Fitting a nanobody to a flavin reductase family protein

The chemical problem at this site is that greasy and polar groups sit side by side. The target, a flavin reductase family protein from Actinophytocola sp., presents neighbouring tryptophans and small hydrophobic residues on its strands, with exposed backbone nearby and a helical stretch carrying phenylalanine, aspartate and glutamine. A binder has to cover the nonpolar surface while offering partners to any polar groups it takes away from water.

The target sequence is: MTSTVLTTVDREGWWWACPATSVASLSVSAGQRLLAISIAPDAAGRDTFATADALAIHVLGPEQEALADHFARHPTDFDTAQSAHGLRVECGFEAVPLLADVASRLECRRVNVLTVDEKVVLLAKVVRSHPAPLLRQAS

The starting nanobody (VHH) is: QVQLVESGGGLVQPGRSLRLSCAASGYTGRIFYMAWYRQAPGKQRELVASITNKGGTRYADSVKGRFTISRDNGKNTVYLQMNSLKPEDTAVYYCNVNVGNYWGQGTQVTVSS

A model of the two together, with the target as the first chain:
Amino acid sequence: MTSTVLTTVDREGWWWACPATSVASLSVSAGQRLLAISIAPDAAGRDTFATADALAIHVLGPEQEALADHFARHPTDFDTAQSAHGLRVECGFEAVPLLADVASRLECRRVNVLTVDEKVVLLAKVVRSHPAPLLRQAS
Amino acid sequence: QVQLVESGGGLVQPGRSLRLSCAASGYTGRIFYMAWYRQAPGKQRELVASITNKGGTRYADSVKGRFTISRDNGKNTVYLQMNSLKPEDTAVYYCNVNVGNYWGQGTQVTVSS
């Protein structure tokens, strides 16, 4: 199972990242790509992602488990992620931080949020996709 | 191409103040996040202070209450006001934008006892 990390930016301009518990692709008749993204009820960034208009979804490579573990514990600490785990950040749609050198990433606009008890599910439209890097193209 | 130019360092006595400046040029996107790092000889580069494009600030515990980060509206410039300087603040100071992989030469701050 690959780790999935969400990113967004809050109203004060701080970047947030947290692991997703699940991401499901939805089919639509107009060719639009919609996703349902689940966030753990106790995730520190739950409310931030529930109110953000845009987010990015990152599928991490197998060697990037430490980065996912870092954001699970420290959702706003991008500086230690850079210094200790080699994170590089690019600027995405609506100022959302993009994690560089990941297997793939999707930039999304949140179109709805569903809250049942304490569970949050984001409904998001994909606005730009970044394909997986070609890890074997030189070998 | 992105260039980061730090300035304002120098040799000062403990208890004195310095103001560092950093100008970012050649950056083709919006700058949402600016930060100051420092590196003393034989140590890892550490975060000192950071500021968002909306005025949010954060500081390392070792500098809270003594250092103030700010940025200039309409410019890609970040400042670090360093008051009550201590010998342990001695380091080369670097700025960074958007957690990027571009680093300048830095500016040396030396606080001699």

Every structure and every verdict on binding here is computed, not measured. Residues are numbered sequentially along each chain, without an antibody numbering scheme.

In the starting model, the binder's CDR1 sets F32 against target C91 and A95, while Y33 lies against target W14, W15 and D79 and hydrogen-bonds to that aspartate. Framework residues Y37 and L47 also meet target D79. In CDR2, T52, K54 and R58 cover the target stretch from E12 to W14. In CDR3, V99 sits among target W15, F78, Q82 and V89, with G100 reaching target Q82 and N101 target R88. Each trial makes one or more swaps in the best binder so far, which I call the parent.

Trial 1 is T52E/N98I, and it comes out far behind in the prediction. In the parent, T52 of CDR2 hydrogen-bonds to the backbone of target E12 and rests against G13 and W14, while N98 of CDR3 only grazes target W15 and V89. The variant cannot be placed reliably, so its contacts are unknown. A carboxylate may be unwelcome beside that backbone and an acidic residue, but the effects of the swaps cannot be separated. Both are dropped.

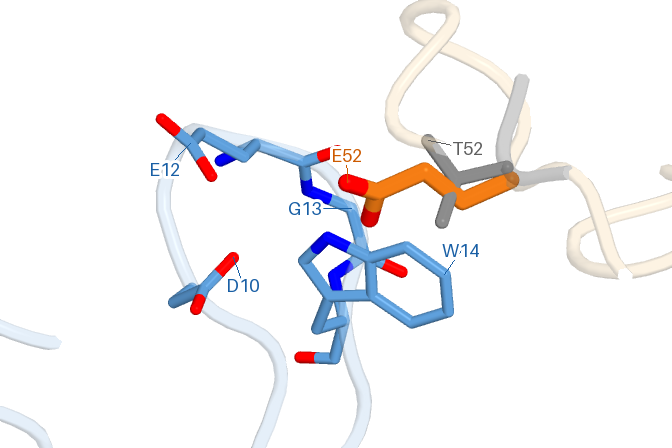
T52E near target D10, E12, G13 and W14, with the variant laid onto the parent's pose, the old side chain in gray, the new one in orange and target residues in blue. Each close-up shows one of several predicted models, with close polar atoms joined by dashes; some don't hold up in repeat predictions, and the text doesn't count them.

Trial 2, N98R, is predicted to diminish binding. The binder's asparagine makes only glancing contact with target W15 and V89, and the arginine variant has no dependable modelled position. A long, charged side chain may fit poorly beside this hydrophobic patch, so light contact need not mean spare room. The parent keeps N98.

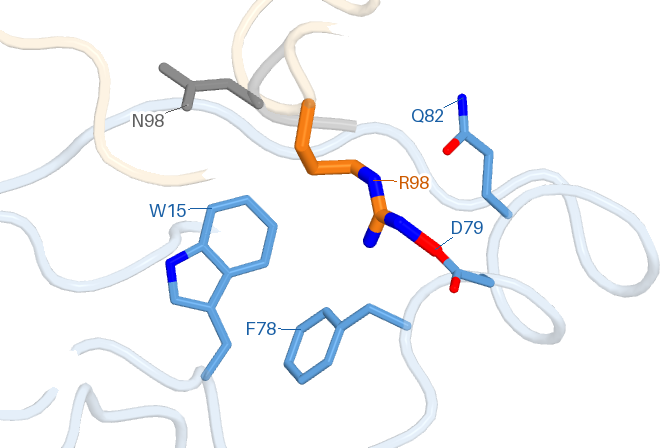
N98R with target W15, F78, D79 and Q82.

With R58L/G100V, trial 3 is expected to be a much weaker binder. The parent's R58 in CDR2 leans on target W14, and the backbone of its G100 in CDR3 hydrogen-bonds to target Q82. No trustworthy arrangement emerges for the variant. Leucine may be a poorer partner for the indole ring, or valine may forbid a backbone shape that glycine allows. Neither swap is kept.

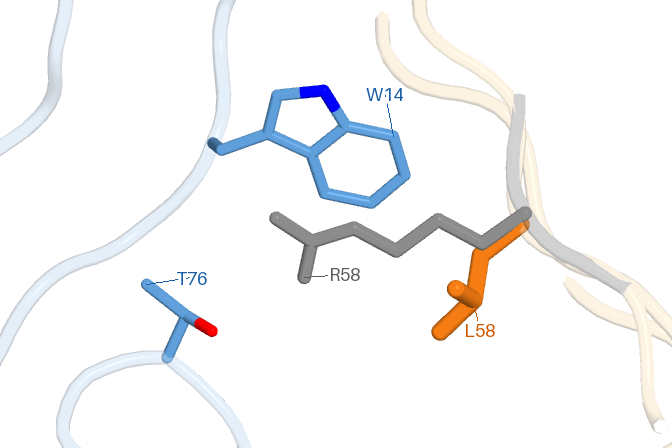
R58L beside target W14 and T76, with the variant laid onto the parent's pose.

Trial 4 makes T52N, which is predicted to boost binding. Like threonine, the new asparagine hydrogen-bonds to the backbone of target E12 and lies against G13 and W14, so the contacts alone don't explain the gain. Its amide may simply meet the exposed backbone at a better distance or angle. T52N is carried forward.

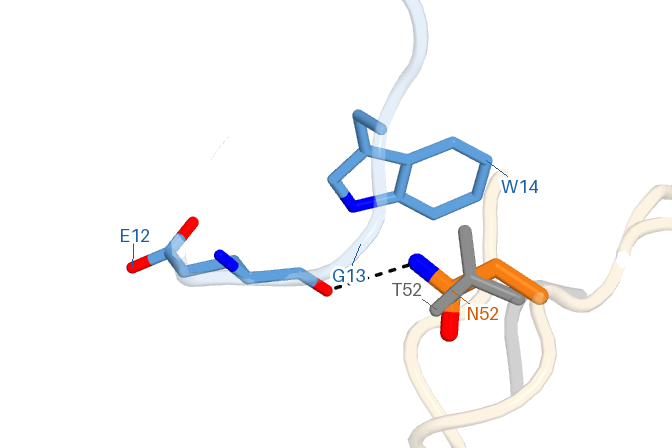
T52N with target E12, G13 and W14.

V99F, in trial 5, falls far behind the new parent in the prediction. The CDR3 valine nestles among target W15, F78, Q82 and V89, and its backbone hydrogen-bonds to Q82. Phenylalanine touches only F78 and D79. Elsewhere, binder F32 picks up target W15, but binder Y33 loses its hydrogen bond to target D79. The likely reading is that the ring is too large and shifts the interface. Valine stays.

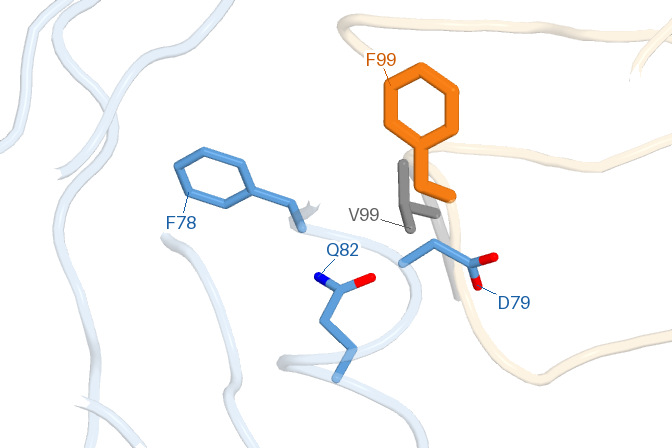
V99F near target F78, D79 and Q82, with the parent laid onto the variant's pose.

Trial 6, N52Q, is predicted to diminish binding sharply. The parent's asparagine holds the target's E12 backbone and touches G13 and W14, whereas the glutamine variant finds no convincing placement. Both side chains end in an amide and differ by a single methylene, which suggests that reach matters here as well as chemistry. N52 is retained.

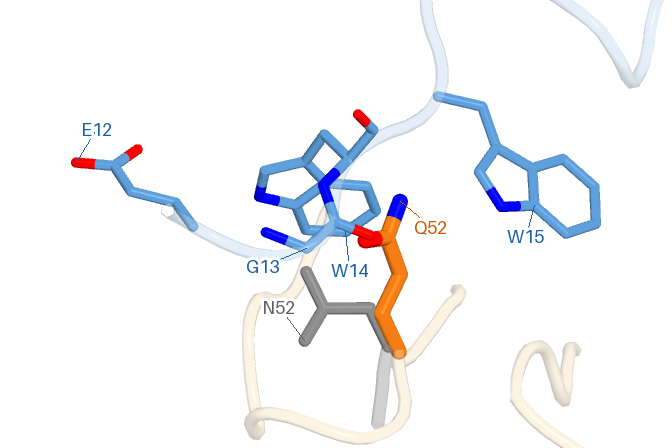
N52Q near target E12, G13, W14 and W15, with the variant laid onto the parent's pose.

Trial 7 combines R30S/G56N and comes out ahead in the prediction. In CDR1, R30 has no lasting contact with the target, and its serine replacement brushes target C91. In CDR2, G56 only skims target W14, whereas asparagine settles against it and hydrogen-bonds to the E12 backbone. Binder K54 trades a hydrogen bond to the backbone of target R11 for packing against that residue. The added grip from N56 is a plausible cause, though neither swap is tested alone. Both join the parent.

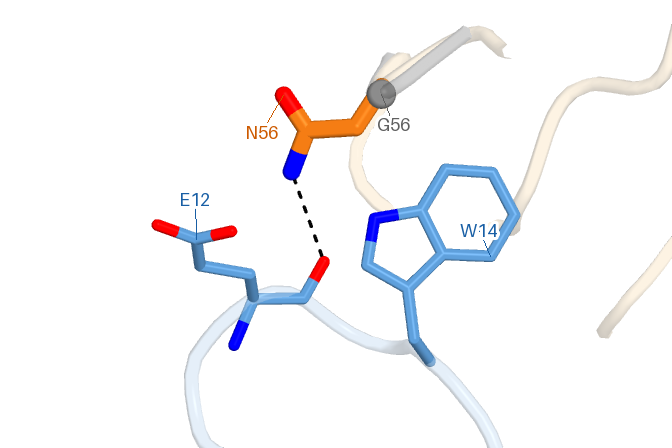
G56N with target E12 and W14.

In trial 8, N52M is expected to give a much weaker binder. In this parent, N52 hydrogen-bonds to the backbone of target E12 and G13 and lies against G13 and W14. Methionine cannot donate those bonds and touches W15 instead. The surroundings rearrange too: binder Y33 leaves target W14, binder Y37 moves from target D79 to Q82, binder S50 bonds to D79, and binder R58 forms a salt bridge with target D77. These new contacts apparently do not repay the loss of the backbone anchor, and the swap is discarded.

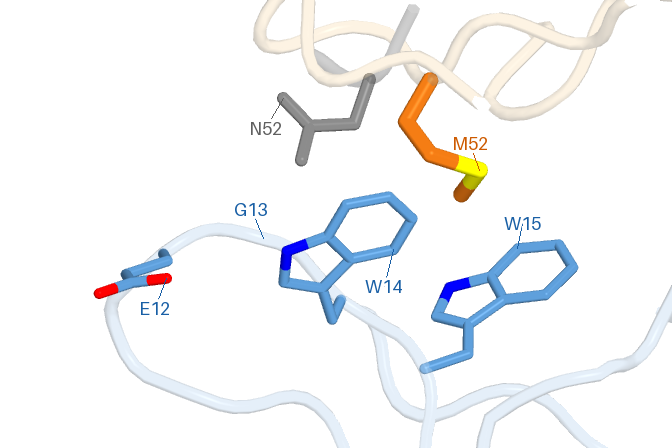
N52M with target E12, G13, W14 and W15.

Trial 9 is F32L, and it is predicted to boost binding. Leucine keeps this CDR1 position's contacts with target C91 and A95 and adds W15. Binder S30 now sits more firmly against C91, although binder V99 loses touch with target V89. A smaller, nonplanar hydrophobe may follow this strand surface better than a flat ring does. F32L goes into the parent.

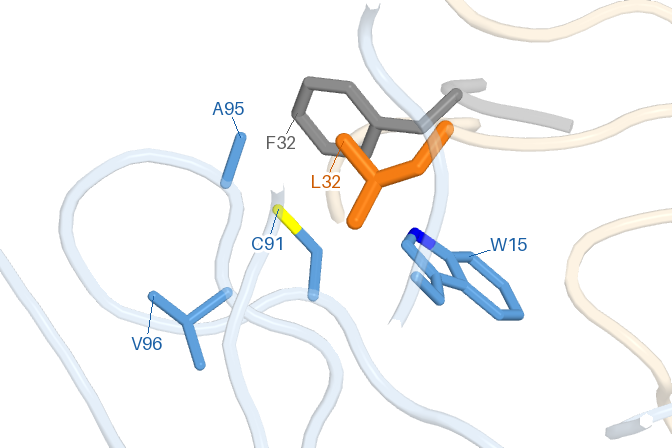
F32L with target W15, C91, A95 and V96.

N53F, trial 10, comes out about level in the prediction. The CDR2 asparagine hardly reaches target G13 and A95, while phenylalanine presses against both and against V9. Binder K54 also regains its hydrogen bond to the target R11 backbone. The extra contact brings no clear predicted benefit, for reasons the contacts don't reveal, and the parent keeps N53.

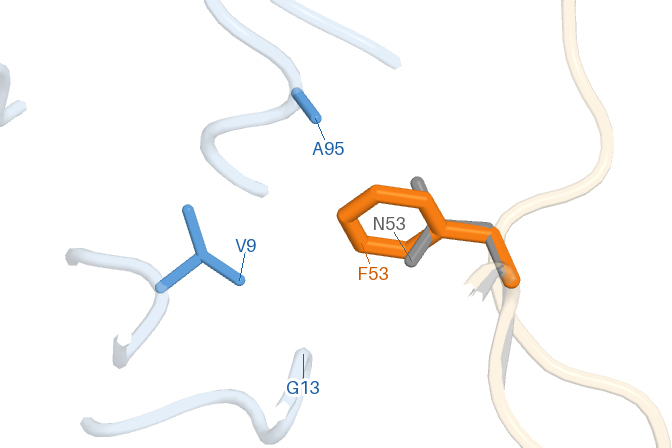
N53F with target V9, G13 and A95.

Trial 11 tries V99M, which is expected to make a weaker binder. Methionine retains valine's contacts with target W15, F78 and Q82, adds D79 and V89, and hydrogen-bonds through its backbone to Q82. Binder Y37 also gains a bond to Q82, but binder Y33 no longer rests against D79. The longer side chain may be intruding where the tyrosine meets the aspartate. The parent is unchanged.

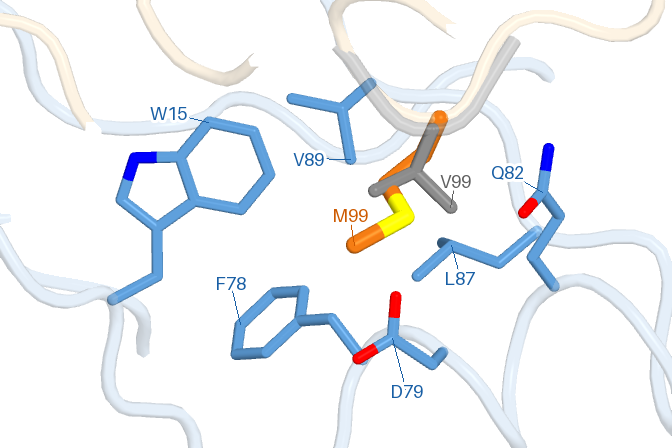
V99M among target W15, F78, D79, Q82, L87 and V89.

Trial 12, Y33I/V99F, comes out behind in the prediction. Isoleucine in CDR1 still touches target W14 and W15 but gives up the tyrosine's packing and hydrogen bond with D79. Binder F99 keeps target W15 and F78 and exchanges Q82 for D79, while binder S50 gains contact with W14. The aspartate thus has a nonpolar ring for a neighbour and has lost a hydroxyl partner, probably a poor trade. Neither swap is carried on.

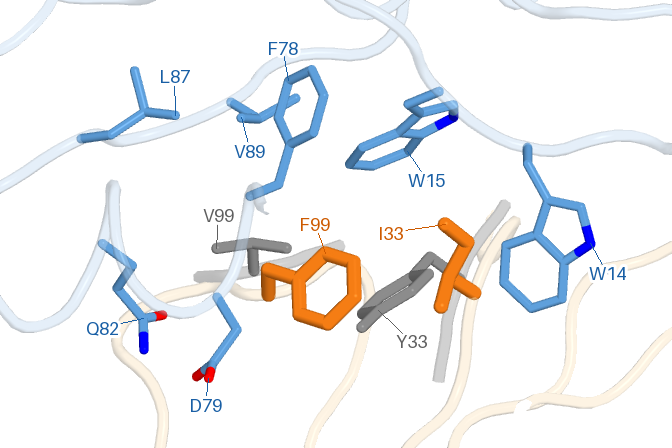
Y33I/V99F with target W14, W15, F78, D79, Q82 and V89.

Trial 13 applies V99F alone to the current parent and is predicted to diminish binding greatly. The ring keeps valine's contacts with target W15, F78 and Q82 and adds D79 and V89, and the residue's backbone bonds to Q82. Yet binder Y33 loses both its hydrogen bond and its packing with D79. The predicted loss is larger than with Y33I/V99F on the same parent, which would fit the binder's two aromatic rings competing for space near the aspartate. V99 remains.

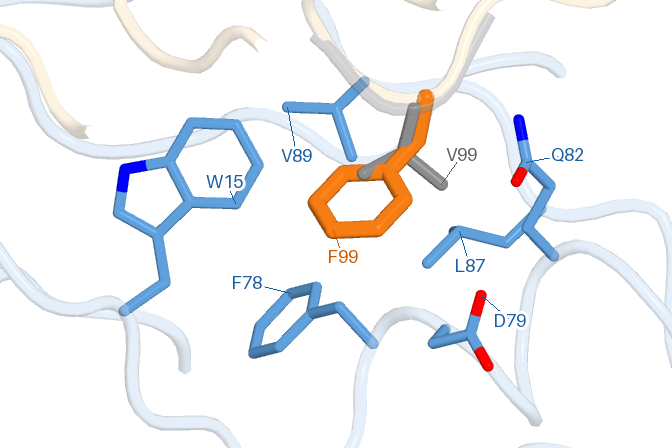
V99F among target W15, F78, D79, Q82, L87 and V89.

For V99F/N101D in trial 14, the expectation is a much weaker binder. The parent's N101 in CDR3 lightly brushes target Q82 and R88, and aspartate makes fuller contact with R88, though no salt bridge appears. Binder F99 adds D79 and a backbone bond with Q82 to valine's contacts, and binder Y33 again loses its hold on D79. Whatever an acid beside the target's arginine offers, it does not rescue the phenylalanine. Both swaps are set aside.

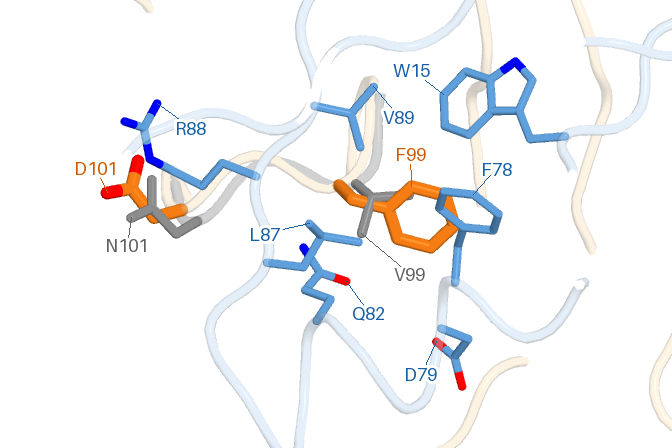
V99F/N101D with target W15, F78, D79, Q82, R88 and V89.

Trial 15, Y33V, lands behind the parent in the prediction. Tyrosine spans target W14, W15 and D79, while valine reaches only W15. A short aliphatic side chain presumably cannot replace a ring that covers the tryptophans and carries a hydroxyl out to the carboxylate. The tyrosine is kept.

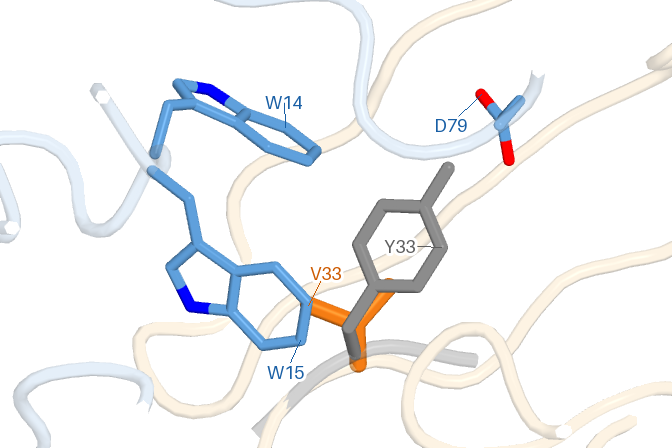
Y33V with target W14, W15 and D79.

L32I, in trial 16, is predicted to diminish binding. Both isomers touch target W15, C91 and A95, so the contacts leave the difference unexplained. Isoleucine branches closer to the backbone, which may make it fit less comfortably or alter the shape of CDR1. Leucine stays.

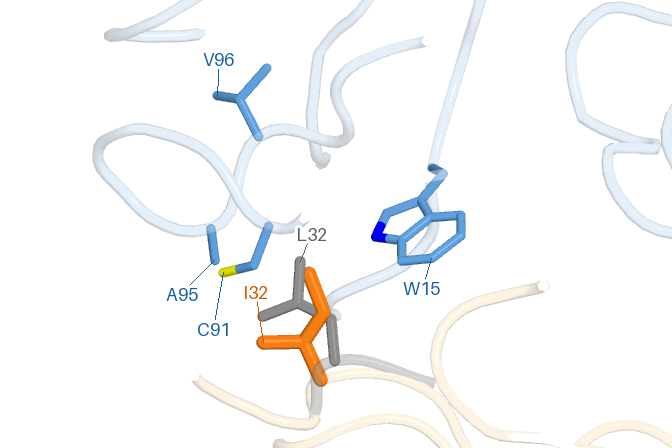
L32I with target W15, C91, A95 and V96.

Trial 17 is Y33T, and it comes out far behind in the prediction. Threonine touches only target W15, losing W14 and the packing and hydrogen bond with D79. Its hydroxyl is probably too close to the backbone to reach the aspartate, and an unpartnered polar group beside tryptophan could explain why it fares worse than valine. The swap is dropped.

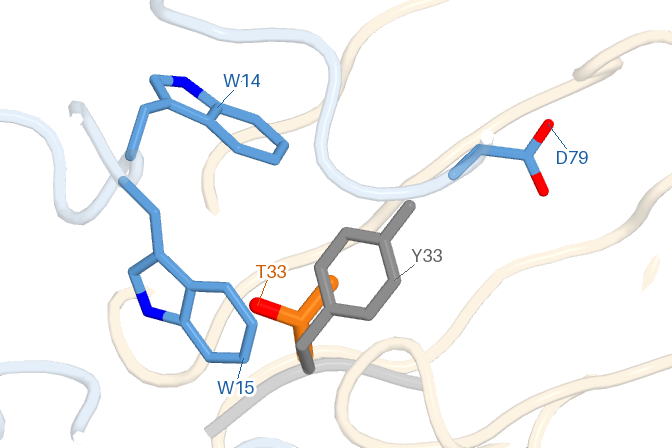
Y33T with target W14, W15 and D79.

The best design overall is the one from trial 9, which carries R30S/F32L/T52N/G56N. It is expected to be a much stronger binder than the start, although confidence in its modelled interface is only moderate.

Its sequence is: QVQLVESGGGLVQPGRSLRLSCAASGYTGSILYMAWYRQAPGKQRELVASINNKGNTRYADSVKGRFTISRDNGKNTVYLQMNSLKPEDTAVYYCNVNVGNYWGQGTQVTVSS

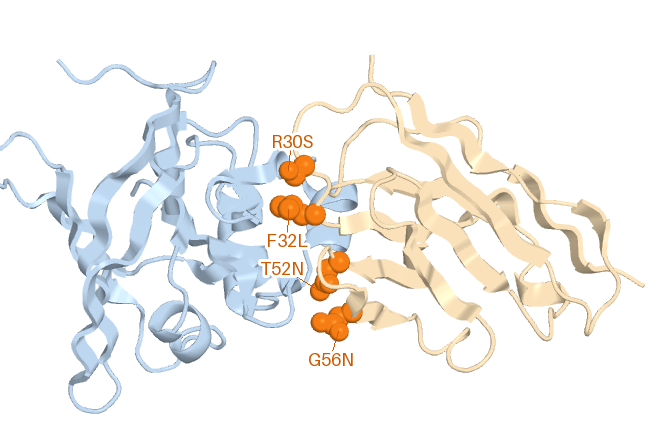
The whole final complex, with the target in pale blue, the binder in pale orange and the side chains changed by R30S/F32L/T52N/G56N as orange spheres.

Along the target stretch from E12 to W14, the predictions favor short, neutral hydrogen-bonding side chains. Asparagine at binder position 52 is preferred to threonine, while the longer glutamine and methionine are strongly disfavored. Asparagine at 56 engages the same backbone, though its predicted benefit is seen only together with serine at 30. Against target W15, C91 and A95, they favor leucine at binder position 32 over both phenylalanine and isoleucine.

Around target D79, the predictions favor tyrosine at binder position 33, linking the tryptophans to the aspartate with framework Y37 and L47 alongside, and a compact valine at 99 against target W15, F78 and Q82. They argue against shortening 33, enlarging 99 or putting arginine at 98. Keeping binder R58 and G100 is prudent, though they are only changed as a pair. Above all, avoid adding bulk just to gain contact: in these models it brings no benefit at 53, and at 99 it repeatedly loosens the tyrosine's hold on the target's aspartate.